The binder covered a largely helical surface of region 4 of sigma-70 from Bacillaceae, taking in an aromatic stretch near the start of the chain, a loop bearing aliphatic side chains, and a helix rich in charged residues. All structures and binding effects described here were computed, and none was measured in the laboratory.

Target sequence: MDNYDKDFYFELKDRLIKKLPEPEKSIYAYFRQVEKSNLREAGKLIINGKTPVQSTADHFMMEEEEIKKICRQASLKLAEWSK

Starting binder sequence: SQFEKEFFEIIKLLKTDLKEAAKAIEKVVEKIKKSKKASSADEQLALFLPNVAEMLSKPDKFKPSKKDIDIIISNIKDMMRAMGVKVND

Predicted structure:
Amino acid sequence: MDNYDKDFYFELKDRLIKKLPEPEKSIYAYFRQVEKSNLREAGKLIINGKTPVQSTADHFMMEEEEIKKICRQASLKLAEWSK
Amino acid sequence: SQFEKEFFEIIKLLKTDLKEAAKAIEKVVEKIKKSKKASSADEQLALFLPNVAEMLSKPDKFKPSKKDIDIIISNIKDMMRAMGVKVND
């Protein structure tokens, strides 16, 4: 029933999020939580007209462009650390 | 979007050859990262698709189902529509 337990292997890198410096850690963790929650609950990244980046920007009261830059930097660090 | 053809190719490969889909995803993500004209939706996909490519490259570990693939295709199409690309169901 509940059961999309395969969060698209997001868990592969999620334990590495703790190693990110702030504000990357908090921002990227929230972004991933939105991404996973949207996919798990609805199968869709866009919910109520907002992408996960947009939802994250609203949550932290930051510009979308700044959120994208931070998330890209975090994603690159996690990819490097997980090889 | 300047990456429209690449996204359509990825959708096709997701239906036919998952390992080639993973390679195509990696190529378009690199192009988006180097582009100074990438749209907001291009960059949103560039955050989502690398995780998809990793899942598709390790099928024994992640065991992607047809439902997983259909969800991925639907989300790529949704982002393309957000860019103003006309995409059929």

In the starting model, binder helix 3 set Leu47 against target Phe31 and Cys71, and Met55 against target Phe8 and Tyr9, while its Glu43 formed salt bridges with target Lys68 and Arg72. Binder helix 4 followed the target loop, with its Asn75 hydrogen-bonded to the backbone of target Gly43 and Leu45 and its Asp78 paired with target Lys44. Each trial mutated the working design, meaning the best binder up to that point, and was compared with it.

In trial 1, the Phe62Arg variant's predicted affinity for the target was maintained. Phe62, in a binder loop, had rested against target Leu12, whereas arginine found no lasting partner. That hydrophobic contact therefore seemed to contribute little in the starting design. The mutation was not kept.

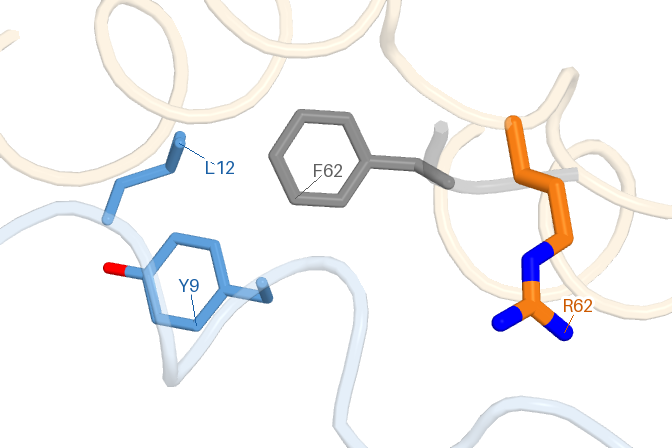
Phe62Arg near target Tyr9 and Leu12, with the old side chain in gray, the new one in orange and target residues in blue. Here and below, any dashes link polar atoms that lie close in one sampled model; the text goes by what most predictions agree on, which may be fewer bonds.

In trial 2, Phe48Met was predicted to underperform the working design by a wide margin. Phe48, on binder helix 3, had packed against target Leu45, and the variant could not be placed reliably on the target. Methionine is also hydrophobic, so the loss suggested a need for the flat, rigid shape of a ring.

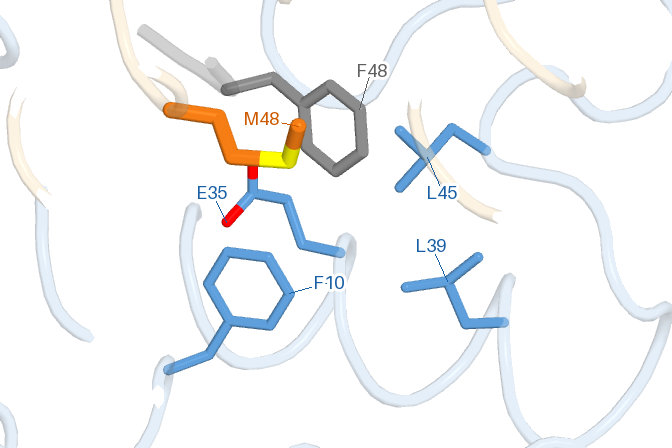
Phe48Met with target Phe10, Glu35, Leu39 and Leu45.

In trial 3, the Phe48Lys variant's affinity was estimated to be far lower than that of the working design. Its binding mode was uncertain. Lysine removed the aromatic surface facing target Leu45 and probably added the cost of partly burying a charge.

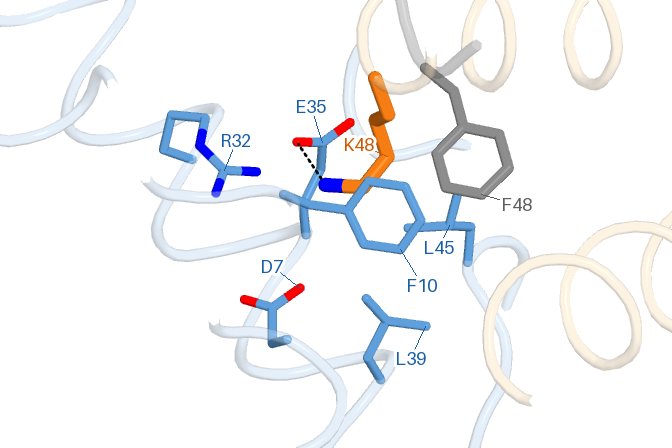
Phe48Lys with target residues including Phe10, Arg32, Glu35 and Leu45.

In trial 4, the predicted affinity of the Gln44Tyr and Leu47Gly variant decreased sharply. On binder helix 3, Gln44 had hydrogen-bonded to target Thr51 and the backbone of target Val53, while binder Leu47 had covered target Phe31 and Cys71. No dependable complex emerged. Tyrosine may have disrupted the polar fit, and glycine both removes packing surface and tends to destabilize helices, but the two effects could not be separated.

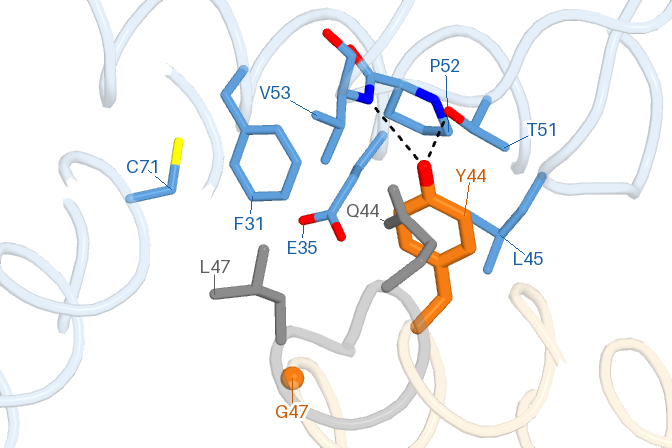
Gln44Tyr and Leu47Gly with target Phe31, Thr51, Pro52, Val53 and Cys71.

In trial 5, the combination of Phe48Tyr and Phe62Tyr was predicted to underperform the working design. The binder's two phenylalanines had met target Leu45 and Leu12, respectively, and the variant's position on the target was poorly defined. Each mutation added a hydroxyl, which can be costly to bury, but neither could be singled out as the cause.

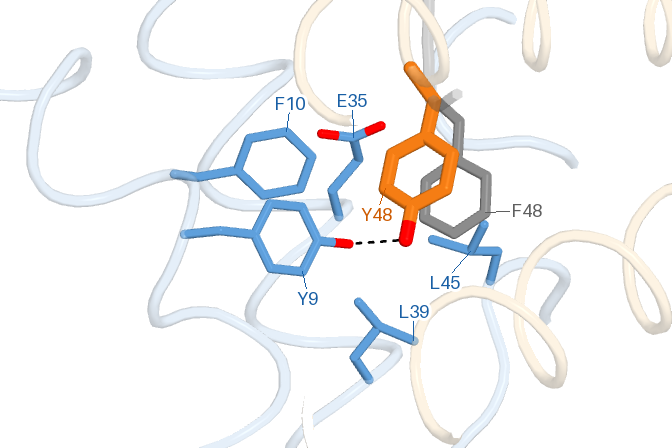
Phe48Tyr with target Tyr9, Phe10, Glu35, Leu39 and Leu45.

In trial 6, the Pro50Val variant's affinity was estimated to be lower than that of the working design. Pro50, in binder helix 3, had made no persistent contact with the target, and the variant gave no trustworthy arrangement. The contacts did not explain the loss, although proline may have helped set the local shape of the helix.

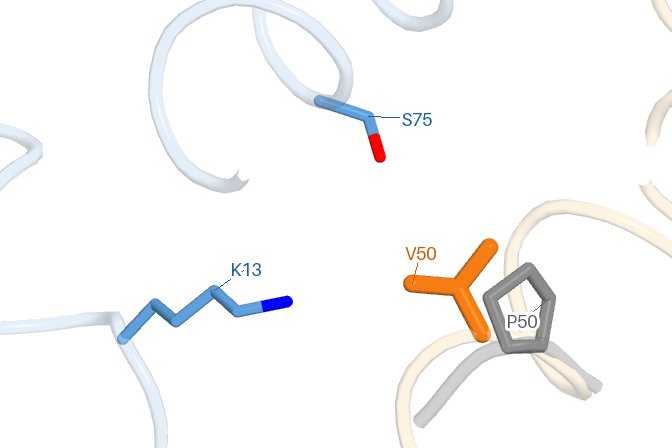
Pro50Val with target Lys13 and Ser75.

In trial 7, the Ala53Ile variant's computed affinity decreased. Ala53, also on binder helix 3, had no regular target partner, and the variant's placement was doubtful. A larger, β-branched side chain might have crowded its neighbours, though no contact demonstrated this.

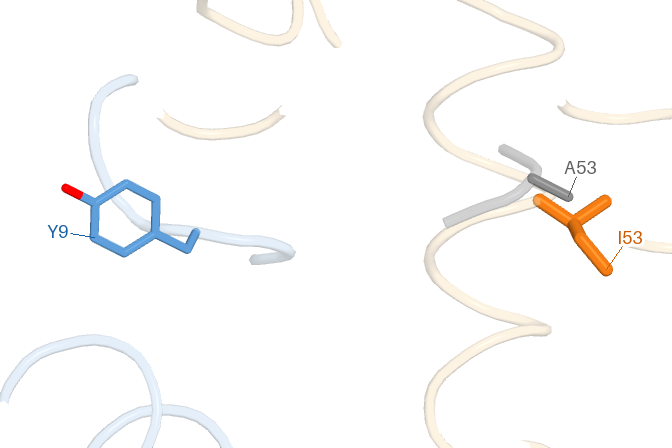
Ala53Ile with target Tyr9.

In trial 8, Ser40Trp was predicted to fall far short of the working design. Ser40, on binder helix 3, had formed a hydrogen bond with target Glu64, and no reliable bound structure was obtained with tryptophan. The bulky indole probably fitted poorly where a small polar group had approached the charged target helix.

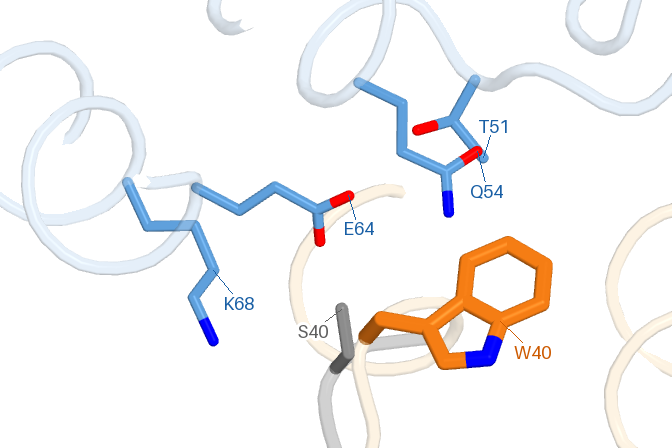
Ser40Trp with target Thr51, Gln54, Glu64 and Lys68.

In trial 9, the Phe48Ile variant's predicted affinity decreased greatly. The binder lost the ring that had lain against target Leu45, and its orientation became uncertain. As with methionine, hydrophobic character alone appeared insufficient at this position.

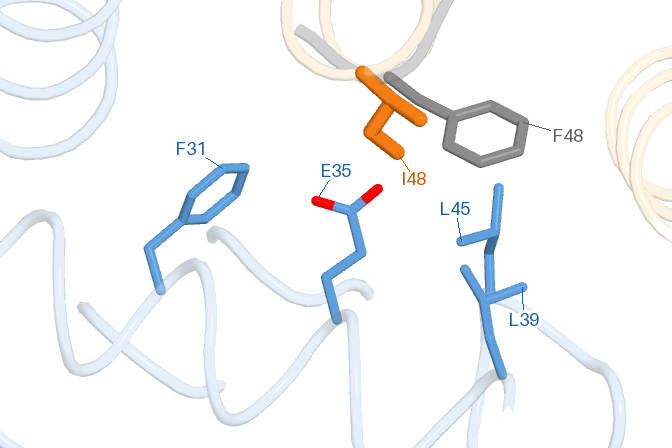
Phe48Ile with target Phe31, Glu35, Leu39 and Leu45.

In trial 10, Lys33Trp was predicted to outperform the working design by a wide margin. Lys33, on binder helix 2, had only grazed target Leu76, whereas tryptophan packed against target Arg72. An indole offers arginine a broad surface and possibly a cation–π interaction, which probably suited this site better than another positive charge. The gain came despite the loss of the hydrogen bond from binder Ser40 to target Glu64 and the contact of binder Met79 with target Thr51. Lys33Trp was carried forward.

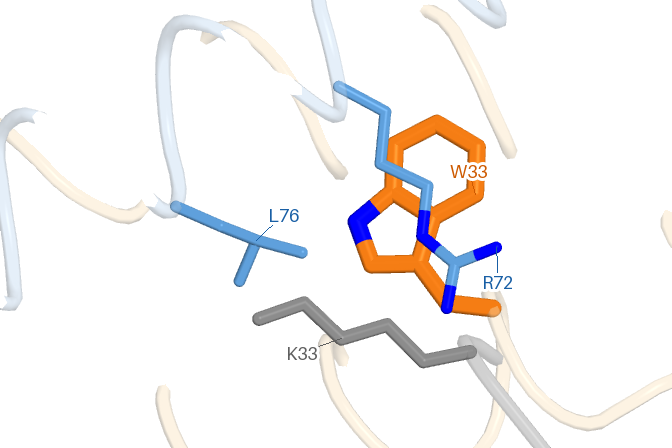
Lys33Trp with target Arg72 and Leu76.

In trial 11, the Phe62Tyr variant's affinity was estimated to be close to that of the working design. Binder Phe62 now lay against target Phe8 and Leu12, and tyrosine retained only the latter. Binder Gln44 also ceased to pack against target Val53. These changes apparently mattered little, and the working design stayed as it was.

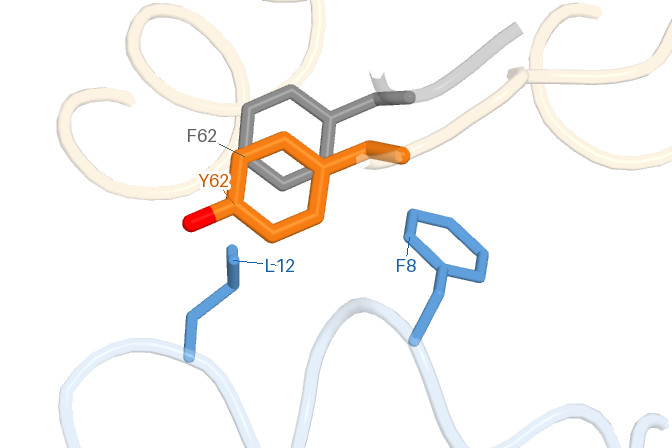
Phe62Tyr with target Phe8 and Leu12.

In trial 12, the modelled affinity of the Trp33Tyr and Phe48Lys variant decreased steeply. The mutations replaced the binder rings that had met target Arg72 and Leu45, and the complex could not be modelled with confidence. Phe48Lys alone had been very damaging and may have accounted for the result, leaving the suitability of tyrosine at binder position 33 unresolved.

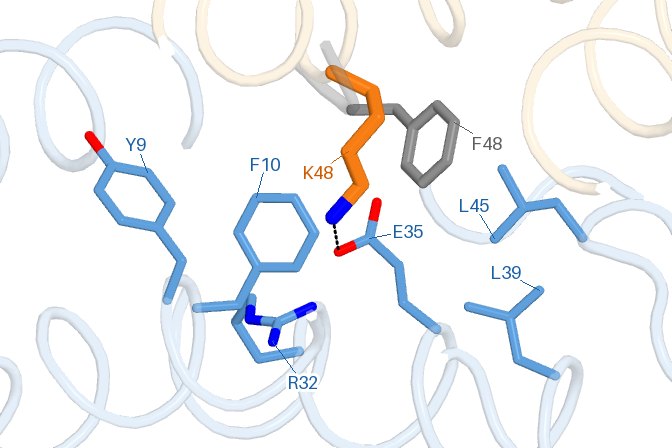
Phe48Lys with target residues including Tyr9, Phe10, Glu35 and Leu45.

In trial 13, Phe62Trp was predicted to match the working design. The binder's loop side chain left target Phe8 and Leu12 and settled against target Tyr4. One packing arrangement seemed to compensate for the other, and the mutation was not retained.

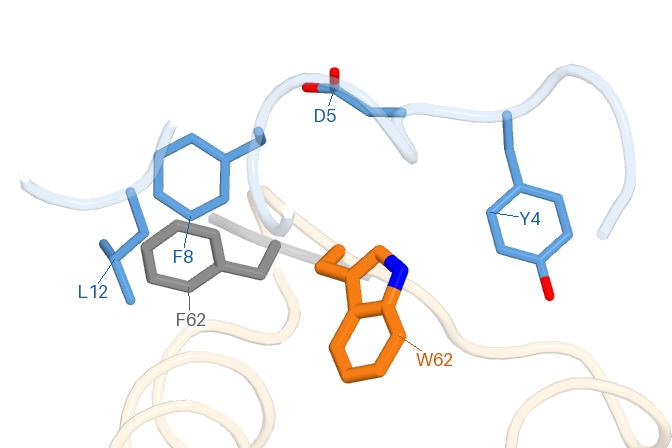
Phe62Trp with target Tyr4, Asp5, Phe8 and Leu12.

In trial 14, the Phe62Ile variant's affinity was estimated to be lower than that of the working design. Isoleucine gave up target Phe8 and Leu12 without a stable replacement. Arginine had also lacked contacts, yet carried no penalty in the starting design, so lost packing was an incomplete explanation. The branched side chain may have altered the binder loop, or the position may have mattered more in this background.

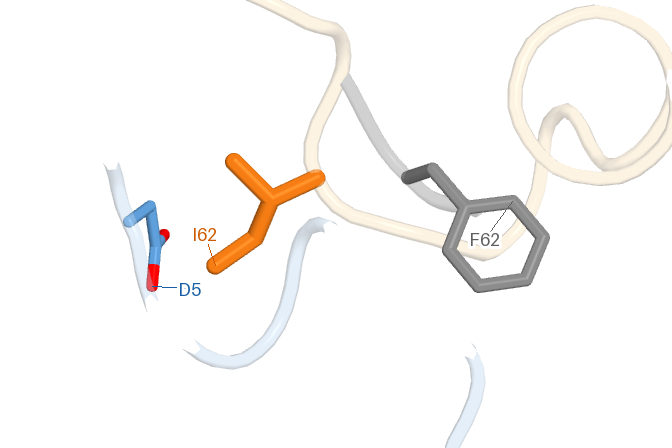
Phe62Ile with target Asp5, the previous binder superimposed on the new pose.

In trial 15, the predicted affinity of the Ala41Leu and Phe62Tyr variant increased. On binder helix 3, Ala41 had lacked a consistent partner, and leucine brushed target Thr51. Binder Tyr62 met target Tyr9 in place of Phe8 and Leu12. Elsewhere, binder Leu47 gained packing against target Lys68 and Arg72, while binder Glu54 lost its contact with target Leu12. Because Phe62Tyr alone had been neutral in the same background, the benefit probably arose from Ala41Leu or from the pairing, perhaps through better seating of helix 3. Both mutations were carried forward.

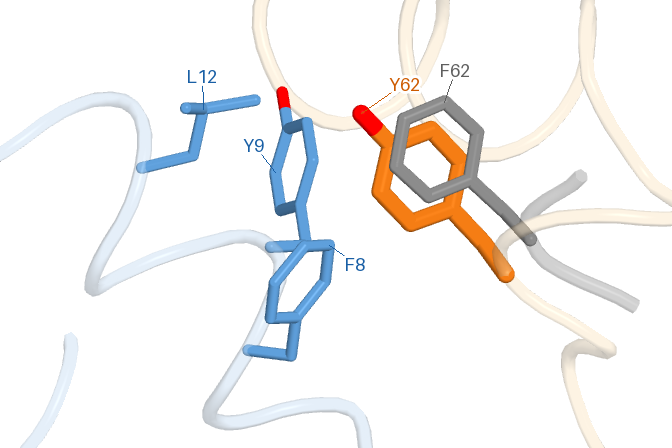
Phe62Tyr with target Phe8, Tyr9 and Leu12.

In trial 16, Met79Tyr was predicted to outperform the working design. Met79, on binder helix 4, had contacted target Leu45 and Ile46, and tyrosine preserved both contacts while reaching target Thr51. Binder Gln44 also gained a hydrogen bond to target Glu64 and packing against target Lys68. The broader ring plausibly covered the hydrophobic loop and the adjoining helix more fully. Met79Tyr joined the working design.

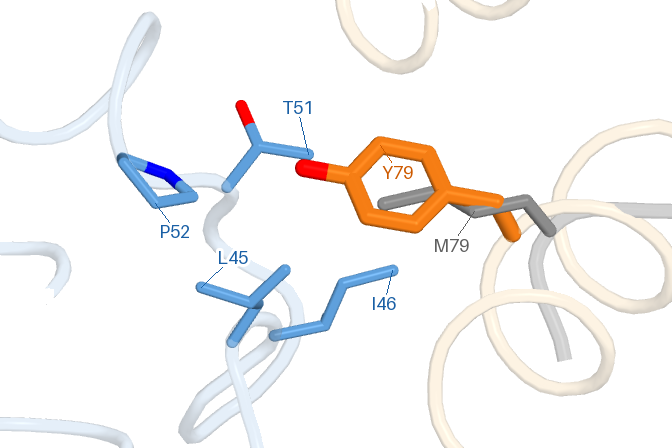
Met79Tyr with target Leu45, Ile46, Thr51 and Pro52.

In trial 17, the Phe48Tyr variant's affinity was estimated to be close to that of the working design. Binder Phe48 by then touched target Tyr9 and Leu45, and tyrosine did the same, consistent with the ring being the important feature. The contrast with trial 5 suggested that tolerance of the hydroxyl depended on the rest of the interface. Phenylalanine was retained.

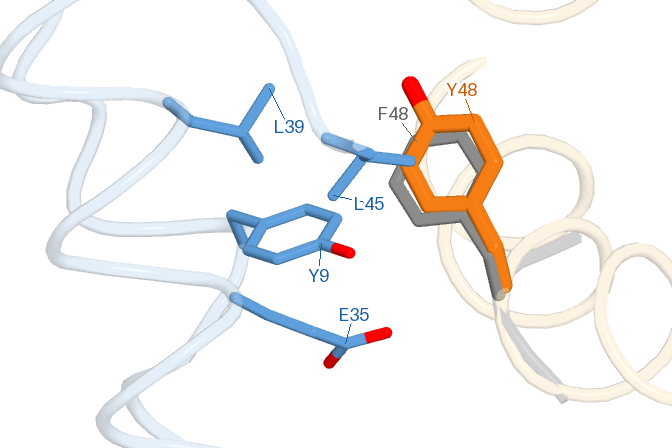
Phe48Tyr with target Tyr9, Glu35, Leu39 and Leu45.

In trial 18, the computed affinity of the Phe48Pro and Ile71Asn variant decreased sharply. Binder Pro48 still met target Tyr9 but not Leu45, and on binder helix 4, Asn71 lost the contact isoleucine had made with target Tyr4. The binder shifted, forming hydrogen bonds to target Ser75 and touching target Lys83, while its Asn51, Tyr62 and Asp68 parted from target Tyr9, Phe8 and Tyr4, respectively. Proline may have distorted helix 3, and asparagine removed hydrophobic surface, but neither mutation was tested alone.

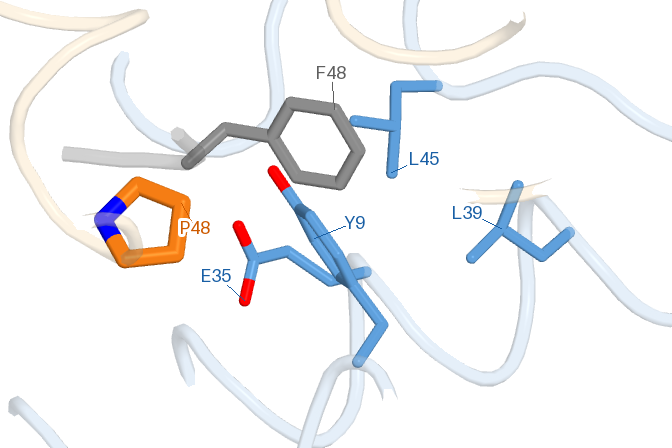
Phe48Pro with target Tyr9, Glu35, Leu39 and Leu45.

The best design overall was that of trial 16, which carried Lys33Trp, Ala41Leu, Phe62Tyr and Met79Tyr. Its predicted binding ranked far above that of the starting design, and its interface was modelled with confidence.

Final binder sequence: SQFEKEFFEIIKLLKTDLKEAAKAIEKVVEKIWKSKKASSLDEQLALFLPNVAEMLSKPDKYKPSKKDIDIIISNIKDYMRAMGVKVND

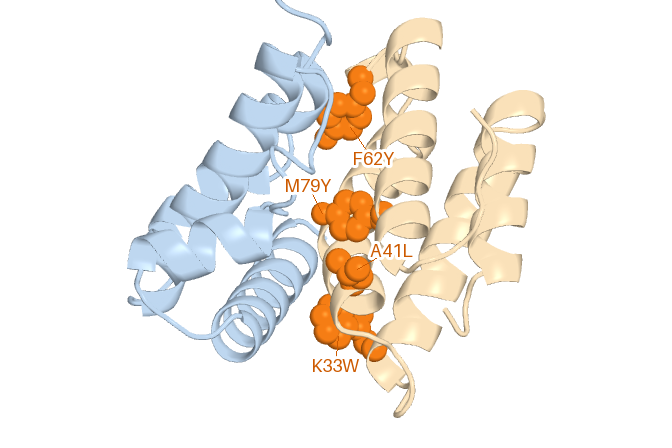
The whole final complex, with the target in pale blue, the binder in pale orange and side chains that differ from the start as orange spheres.

Taken together, the predictions favored aromatic side chains at three binder positions: tryptophan at 33 against target Arg72, phenylalanine at 48 against target Tyr9 and Leu45, and tyrosine at 79 across target Leu45, Ile46 and Thr51. Tyrosine served about equally well at binder position 48 in the final background. Binder Leu47 supplied aliphatic packing against target Phe31 and Cys71. Polar support came from binder Gln44 and Asn75 through hydrogen bonds, and from binder Glu43 and Asp78 through salt bridges to target Lys68 and Lys44, although none of these five residues was varied alone. Binder position 62 was more permissive, accepting aromatic residues or, in the starting design, arginine, and leucine at 41 was favored alongside tyrosine at 62. In the binder, the predictions disfavored non-aromatic residues at 48, tryptophan at 40, valine at 50, isoleucine at 53 or 62, and the pairing of tyrosine at 44 with glycine at 47.